Biochemist: What is the target, and where does the binder sit?

Structural biologist: It is the protein component of ribonuclease P from Alphaproteobacteria. The site spans helices, strands and loops, mixing lysines and arginines with hydrophobic patches. Every structure and binding outcome here is computed, not measured.

Biochemist: The target sequence is: MKLPTIKKRKDFVLSNKFGYKIFNKNFILQKYNQNEQKEPSLKFGFTATKRIGNAVHRNRAKRRMRALISLFLKENRLLFDHTSSYVLVAKKSLVKASFFDLKTEMKECLNKS

The starting 70-residue minibinder is: QTLEELIEKLSETVDGSILVNDDANAASRLGKFLAANGIDSPKILKKFIKLFRKYVDAMIAEAIGLSEDQ

Predicted starting complex, target first:
């Protein structure tokens, strides 16, 4: 299944302004409930902080977060609120974090959201 | 700059969740740590939380802008 992604800058901006933020060691998760939209649906956005480095490093960080989300969707899509959008913001430390640590962080993070 | 460094450090920890979401929890859970770093009155704490949130908002807005250039 293709990962449903946010296409519009507006939705990233709304998630930053109004989304509930959970800080983890390697990323920030922003959850934004889209109840005011006509057809709310589960969507994902991926950004990376400037401190990660150039576009190559930032794109690698985003690819790692995509893989992480895809794994959790495949395992149990009920972990996500299907009327919300989720934006993940990779921090500098994500570049060298083990995928095992990222999975642990995501599981704990989703339980809090 | 010590204050700027503190803001940046906290934005890279799990404690950032407390500072962005709940002023009351920030005082109770982070109070001793913040006081040790010069944030030792309710007025100064309120200003610090406002600065922290402004920093986080700007950092994420910058990341959004860079993603659109990709």
């Amino acid at each position: 299944m293709k990962l449903p992604t946010i296409k519009k800058r507006k939705d990233f901006v709304l998630s930053n302004k109004f989304g509930y933020k959970i800080f983890n060691k390697n990323f920030i998760l922003q959850k934004y409930n889209q109840n005011e939209q006509k057809e709310p649906s589960l969507k994902f956005g991926f950004t990376a902080t400037k401190r990660i480095g150039n576009a190559v490093h930032r794109n690698r960080a985003k690819r790692r977060m995509r893989a992480l989300i895809s794994l959790f969707l495949k395992e149990n899509r009920l972990l996500f609120d299907h009327t919300s959008s989720y934006v993940l913001v990779a921090k500098k430390s994500l570049v060298k974090a083990s995928f095992f640590d990222l999975k642990t962080e995501m599981k704990e993070c989703l339980n809090k959201s | 700059q010590t204050l700027e460094e503190l803001i940046e450090k906290l934005s890279e920890t799990v404690d950032g969740s407390i500072l962005v979401n709940d002023d009351a929890n920030a005082a109770s859970r982070l109070g001793k740590f913040l006081a040790a770093n010069g944030i030792d009155s309710p007025k100064i704490l309120k200003k610090f939380i406002k600065l922290f949130r402004k920093y986080v908002d700007a950092m994420i807005a910058e990341a959004i802008g860079l993603s659109e250039d990709q």

What happens with S67D+E68D?

Structural biologist: It ranks better and becomes the baseline. At the end of binder helix 3, Ser67 only grazes the target, whereas Asp67 hydrogen-bonds to target Thr47 and forms salt bridges with Arg58 and Lys62. Binder Asp68 keeps the bridge to target Arg9. The added charge pairing probably helps, though neither mutation is tested alone.

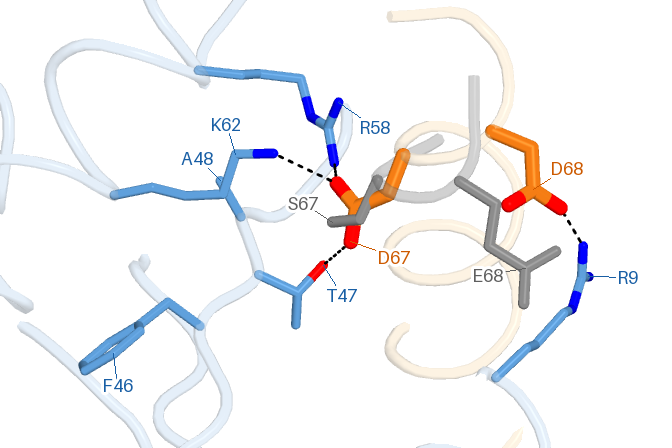
S67D+E68D near target Arg9, Thr47, Arg58 and Lys62, with old side chains gray, new ones orange and target residues blue. Each close-up shows one of several predicted models, with close polar atoms joined by dashes; the discussion ignores those that don't recur across predictions.

Biochemist: And N21K+L66D+D68E?

Structural biologist: Predicted affinity decreases sharply. All three positions lose steady contact: binder loop residue Asn21 with target Tyr20 and Lys21, binder Leu66 with target Lys50 and Arg58, and binder Asp68 with target Arg9. Leucine may suit the long hydrocarbon stems of those basic residues better than aspartate does.

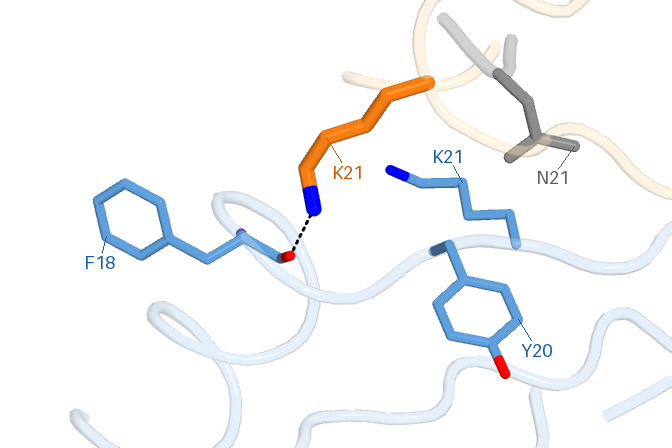
N21K beside target Tyr20 and Lys21.

Biochemist: What about E62A+A63D+D68E?

Structural biologist: It ranks far worse, with no reliable placement. In the baseline, binder Glu62 pairs with target Lys50, while binder Ala63 nestles against target Thr47 and hydrogen-bonds through its backbone. Aspartate might crowd that spot, but this is conjecture.

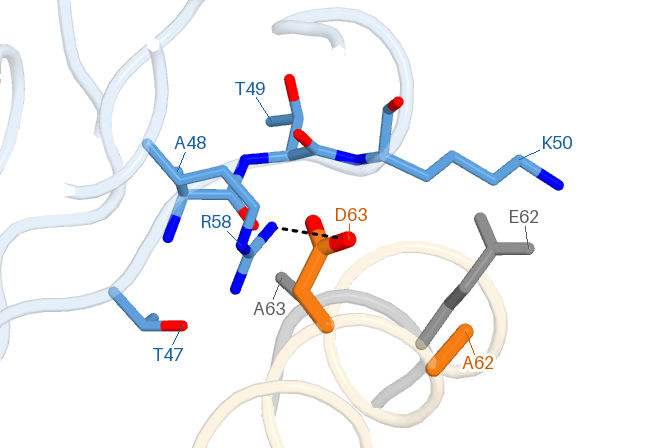
E62A+A63D near target Thr47, Lys50 and Arg58.

Biochemist: How does N25H+M59E fare?

Structural biologist: It scores below the baseline. Position 25, in binder helix 2, makes no lasting contact either way. In helix 3, Glu59 keeps methionine's packing against target Thr49 and adds a salt bridge to Arg51, but binder Ala63 stops packing against target Thr47.

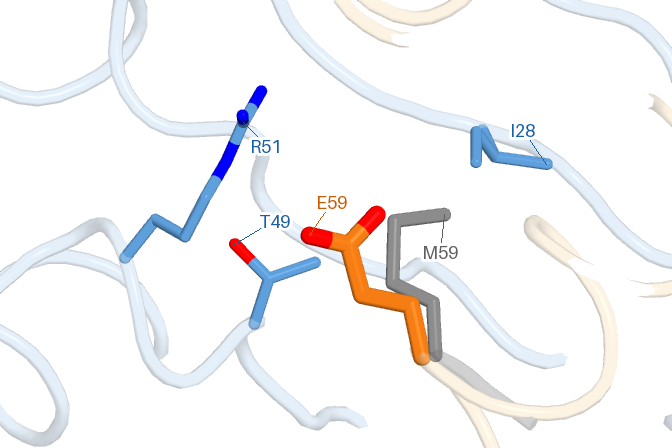
M59E beside target Thr49 and Arg51.

Biochemist: And M59E+L66A?

Structural biologist: This is a poorer predicted binder too. Binder Glu59 trades target Thr49 for Arg51, and the shortened binder Ala66 reaches target Lys50 but no longer Arg58. Binder Glu62 also loses its salt bridge. In both Glu59 variants, the new charge pair seems insufficient to offset the losses.

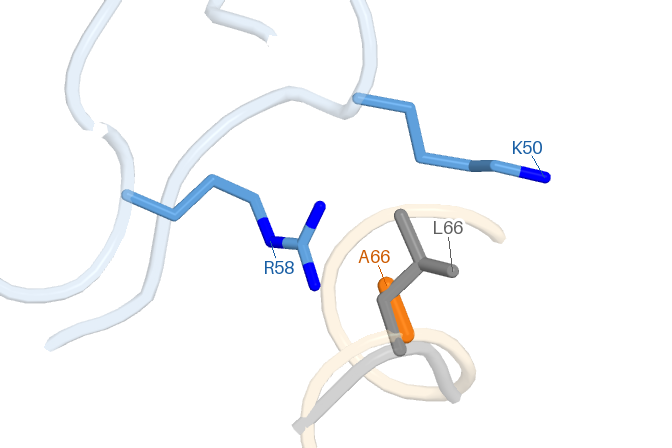
L66A beside target Lys50 and Arg58.

Biochemist: What does G16W+D67Q do?

Structural biologist: It is predicted to weaken binding. In the binder loop, Trp16 rests on target Phe23, which glycine hardly reaches. Binder Gln67 lies against target Phe12 and Thr47 but gives up aspartate's hydrogen bond and salt bridges, which may outweigh the extra packing.

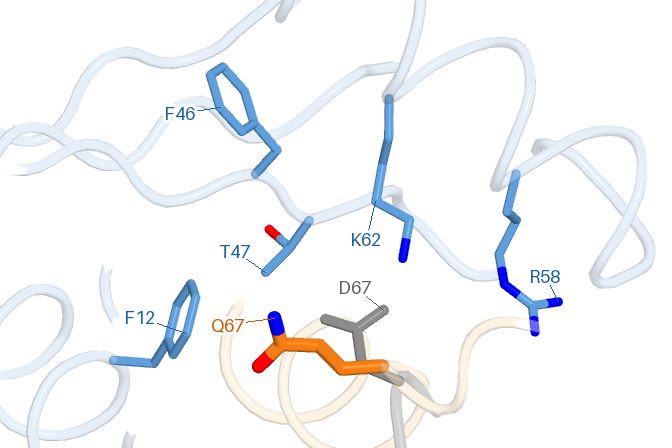
D67Q among target Phe12, Thr47, Arg58 and Lys62.

Biochemist: And S11Y+E12Q+D68S?

Structural biologist: It ranks about level, so the baseline stays. In binder helix 1, Tyr11 gains packing and a backbone hydrogen bond with target Lys91, while binder Gln12 loses glutamate's bonds to target Arg51 and Lys91. Binder Ser68 holds target Arg9 by a hydrogen bond instead of a salt bridge. Gains and losses plausibly cancel.

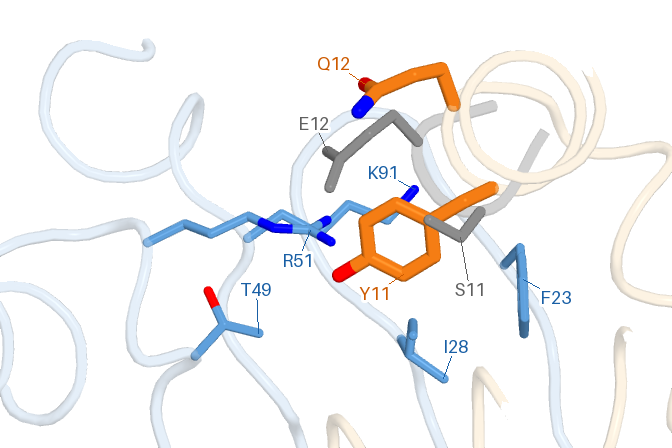
S11Y+E12Q near target Arg51 and Lys91.

Biochemist: What about S11G+I60L?

Structural biologist: It scores far below the baseline. Binder position 11 stays marginal to the interface. Ile60, in binder helix 3, fits among target Asn16, Lys21, Gln30 and Val89; leucine loses Gln30, and binder Asp57 loses its backbone hydrogen bond to target Asn16, although Leu60 gains one. Branching may matter here, and glycine may also destabilize helix 1.

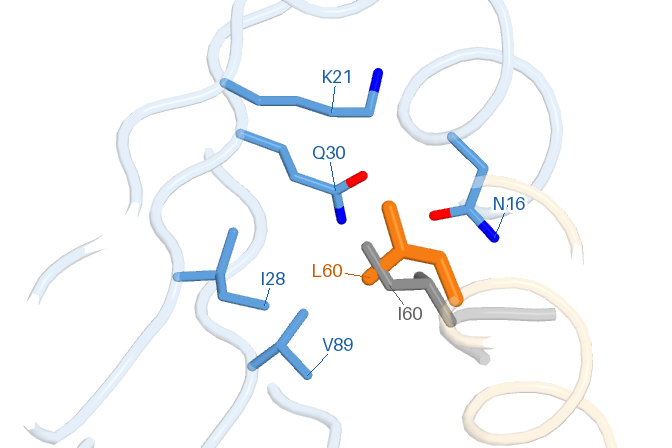
I60L among target Asn16, Lys21, Gln30 and Val89.

Biochemist: How about G16E+V56Y+I64Q?

Structural biologist: It ranks far worse, and its pose is uncertain. In the baseline, binder Val56 contacts target Lys21 and Phe23, and binder Ile64 contacts target Phe12. Bulky tyrosine and polar glutamine could disrupt this helix 3 packing, while Glu16 adds charge to the loop.

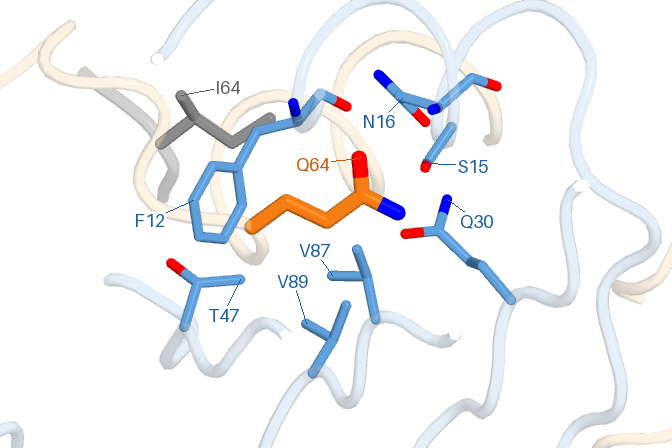
I64Q laid onto the baseline pose, near target Phe12 and Asn16.

Biochemist: And N21Q+I60Y+L66Y?

Structural biologist: Predicted affinity decreases greatly, and no dependable complex emerges. Tyrosines may be too large for the sites of binder Ile60 and Leu66, and lengthening binder Asn21 could break its hydrogen bond to the target Lys21 backbone.

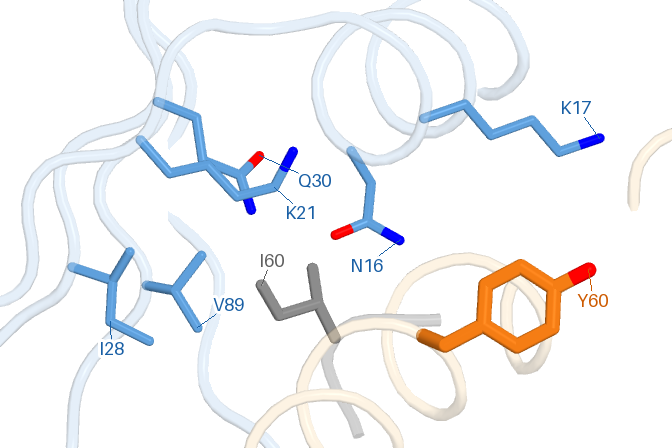
I60Y near target Asn16, Gln30 and Val89.

Biochemist: What comes of G16F+I60R+I64M?

Structural biologist: It is a much poorer predicted binder, again without a trustworthy pose. Arginine would put positive charge where binder Ile60 packs beside target Lys21. That looks unfavorable, but the enlarged loop residue and the methionine could contribute too.

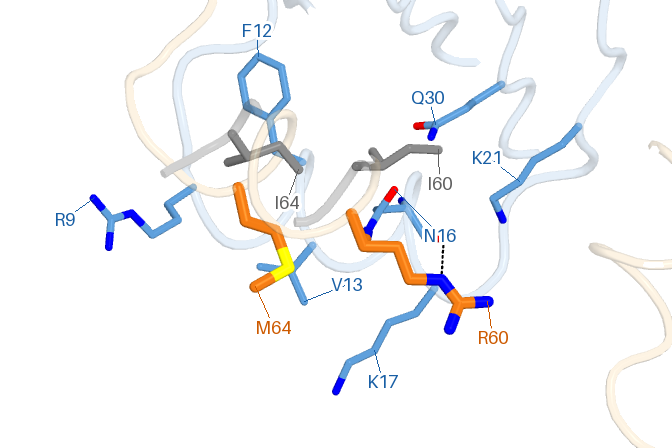
I60R+I64M near target Phe12, Asn16 and Lys21.

Biochemist: And D57T+I64M+D67N?

Structural biologist: It ranks far worse. Binder Met64 extends its packing from target Phe12 to Thr47 and Val87, but binder Thr57 retains only the backbone hydrogen bond to target Asn16. Binder Asn67, shaped like aspartate but neutral, has no stable partner, suggesting that charge matters there.

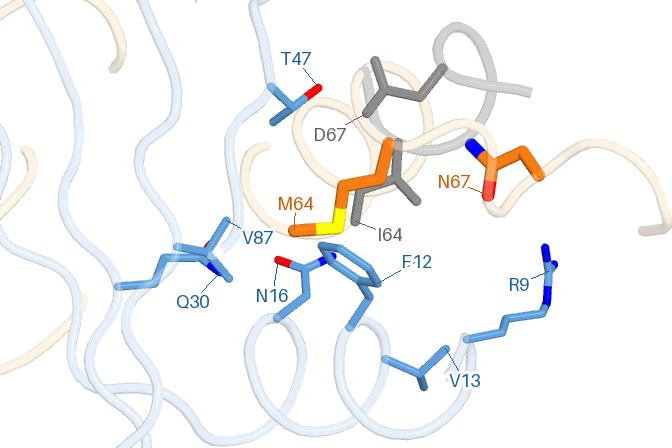
I64M+D67N near target Phe12, Thr47 and Val87.

Biochemist: What about I7L+L19V+I49V?

Structural biologist: Predicted affinity increases greatly, making this the new baseline. Binder loop residue Val19 packs against target Tyr20, where leucine has no steady contact. Binder positions 7 and 49, in helices 1 and 3, stay off the interface. Elsewhere, binder Val14 gains target Phe23 and Lys25, and binder Ser11 hydrogen-bonds to target Lys91, while binder Ser17, Val20 and Val56 give up some contacts. Internal repacking may reseat the loop, but no single mutation can be credited.

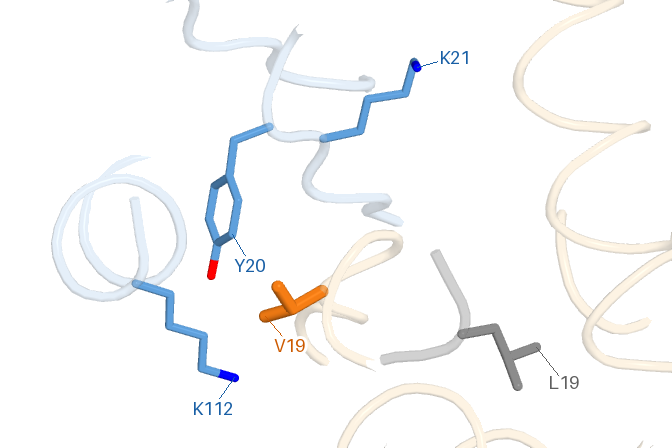
L19V near target Tyr20 and Lys21, with the old binder laid onto the new pose.

Biochemist: How does E8Q+V19I+L66E compare?

Structural biologist: It is predicted to weaken binding severely. Binder Gln8 loses the helix 1 salt bridge to target Arg51, although binder Glu4 picks one up. Binder Ile19 loses target Tyr20, and binder Glu66 leaves target Lys50 and Arg58. As with Asp66, opposite charge seems no substitute for packing.

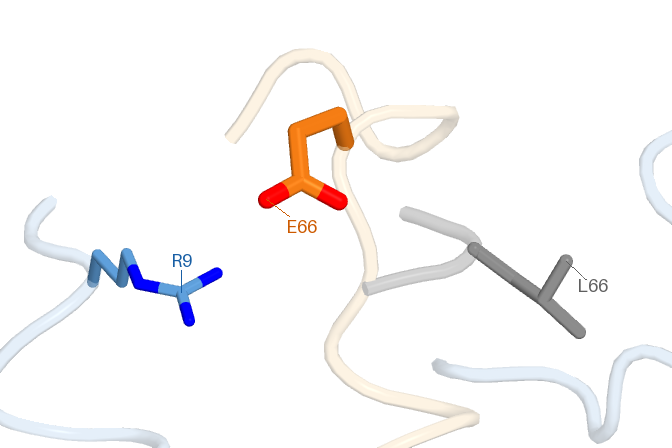
L66E with target Arg9, the old binder laid onto the new pose.

Biochemist: And I18L+L66V+D67T?

Structural biologist: It scores far below the baseline. Binder loop residue Ile18 has both packing and a backbone-to-backbone hydrogen bond with target Phe23; leucine keeps neither. Binder Val66 preserves its predecessor's partners, but Thr67 loses target Thr47, Arg58 and Lys62. Binder positions 18 and 67 are therefore the likelier causes.

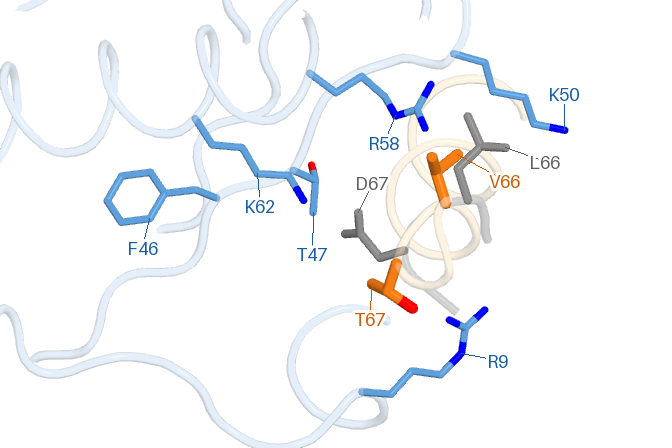
L66V+D67T near target Thr47, Lys50, Arg58 and Lys62.

Biochemist: What does F52W+D67E do?

Structural biologist: Predicted affinity is essentially unchanged, and the baseline stands. In binder helix 3, Trp52 lies against target Phe23 as phenylalanine does. Binder Glu67 keeps the hydrogen bond to target Thr47 and the bridges to Arg58 and Lys62. Preserving the aromatic ring and the carboxylate apparently suffices.

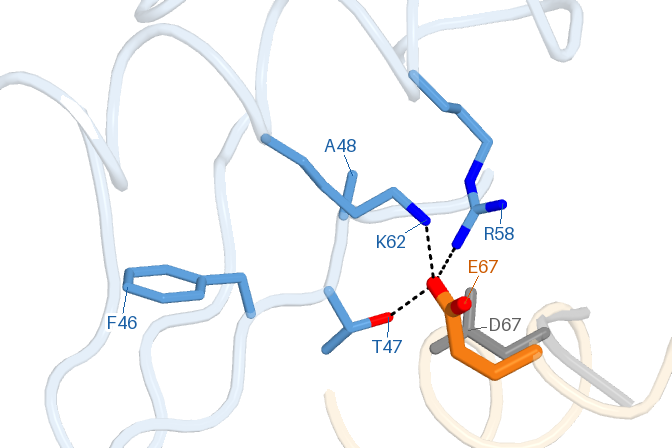
D67E beside target Thr47, Arg58 and Lys62.

Biochemist: Which design ranks best overall?

Structural biologist: The one carrying S67D+E68D and I7L+L19V+I49V. It ranks far better than the start, with a confidently predicted interface: QTLEELLEKLSETVDGSIVVNDDANAASRLGKFLAANGIDSPKILKKFVKLFRKYVDAMIAEAIGLDDDQ

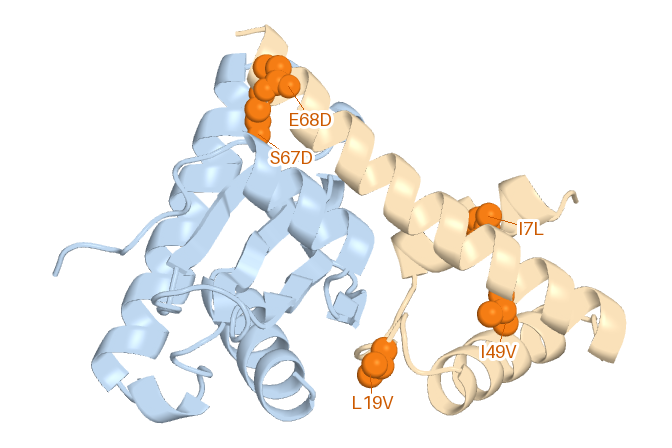
The final complex, with the target pale blue, the binder pale orange and the mutated side chains as orange spheres.

Biochemist: So what does this target want from a binder?

Structural biologist: The predictions favor a carboxylate at binder position 67, facing target Arg58 and Lys62. The acids at 8 and 68 pair with target Arg51 and Arg9, though serine appears tolerable at 68.

Along binder helix 3, they favor an aromatic at 52, a small Ala63, and aliphatic Val56, Met59, Ile60, Ile64 and Leu66. In the binder loop, Ile18, Val19, Val20 and Asn21 follow the target strand from Tyr20 to Phe23, combining packing with backbone hydrogen bonds.

Because the mutations come in groups, the cautions are inferences: avoid neutralizing binder position 67, putting acids at 59, 63 or 66, or replacing Ile60, even with leucine. Basic as this site is, the predictions favor negative charge only where it leaves the close packing intact.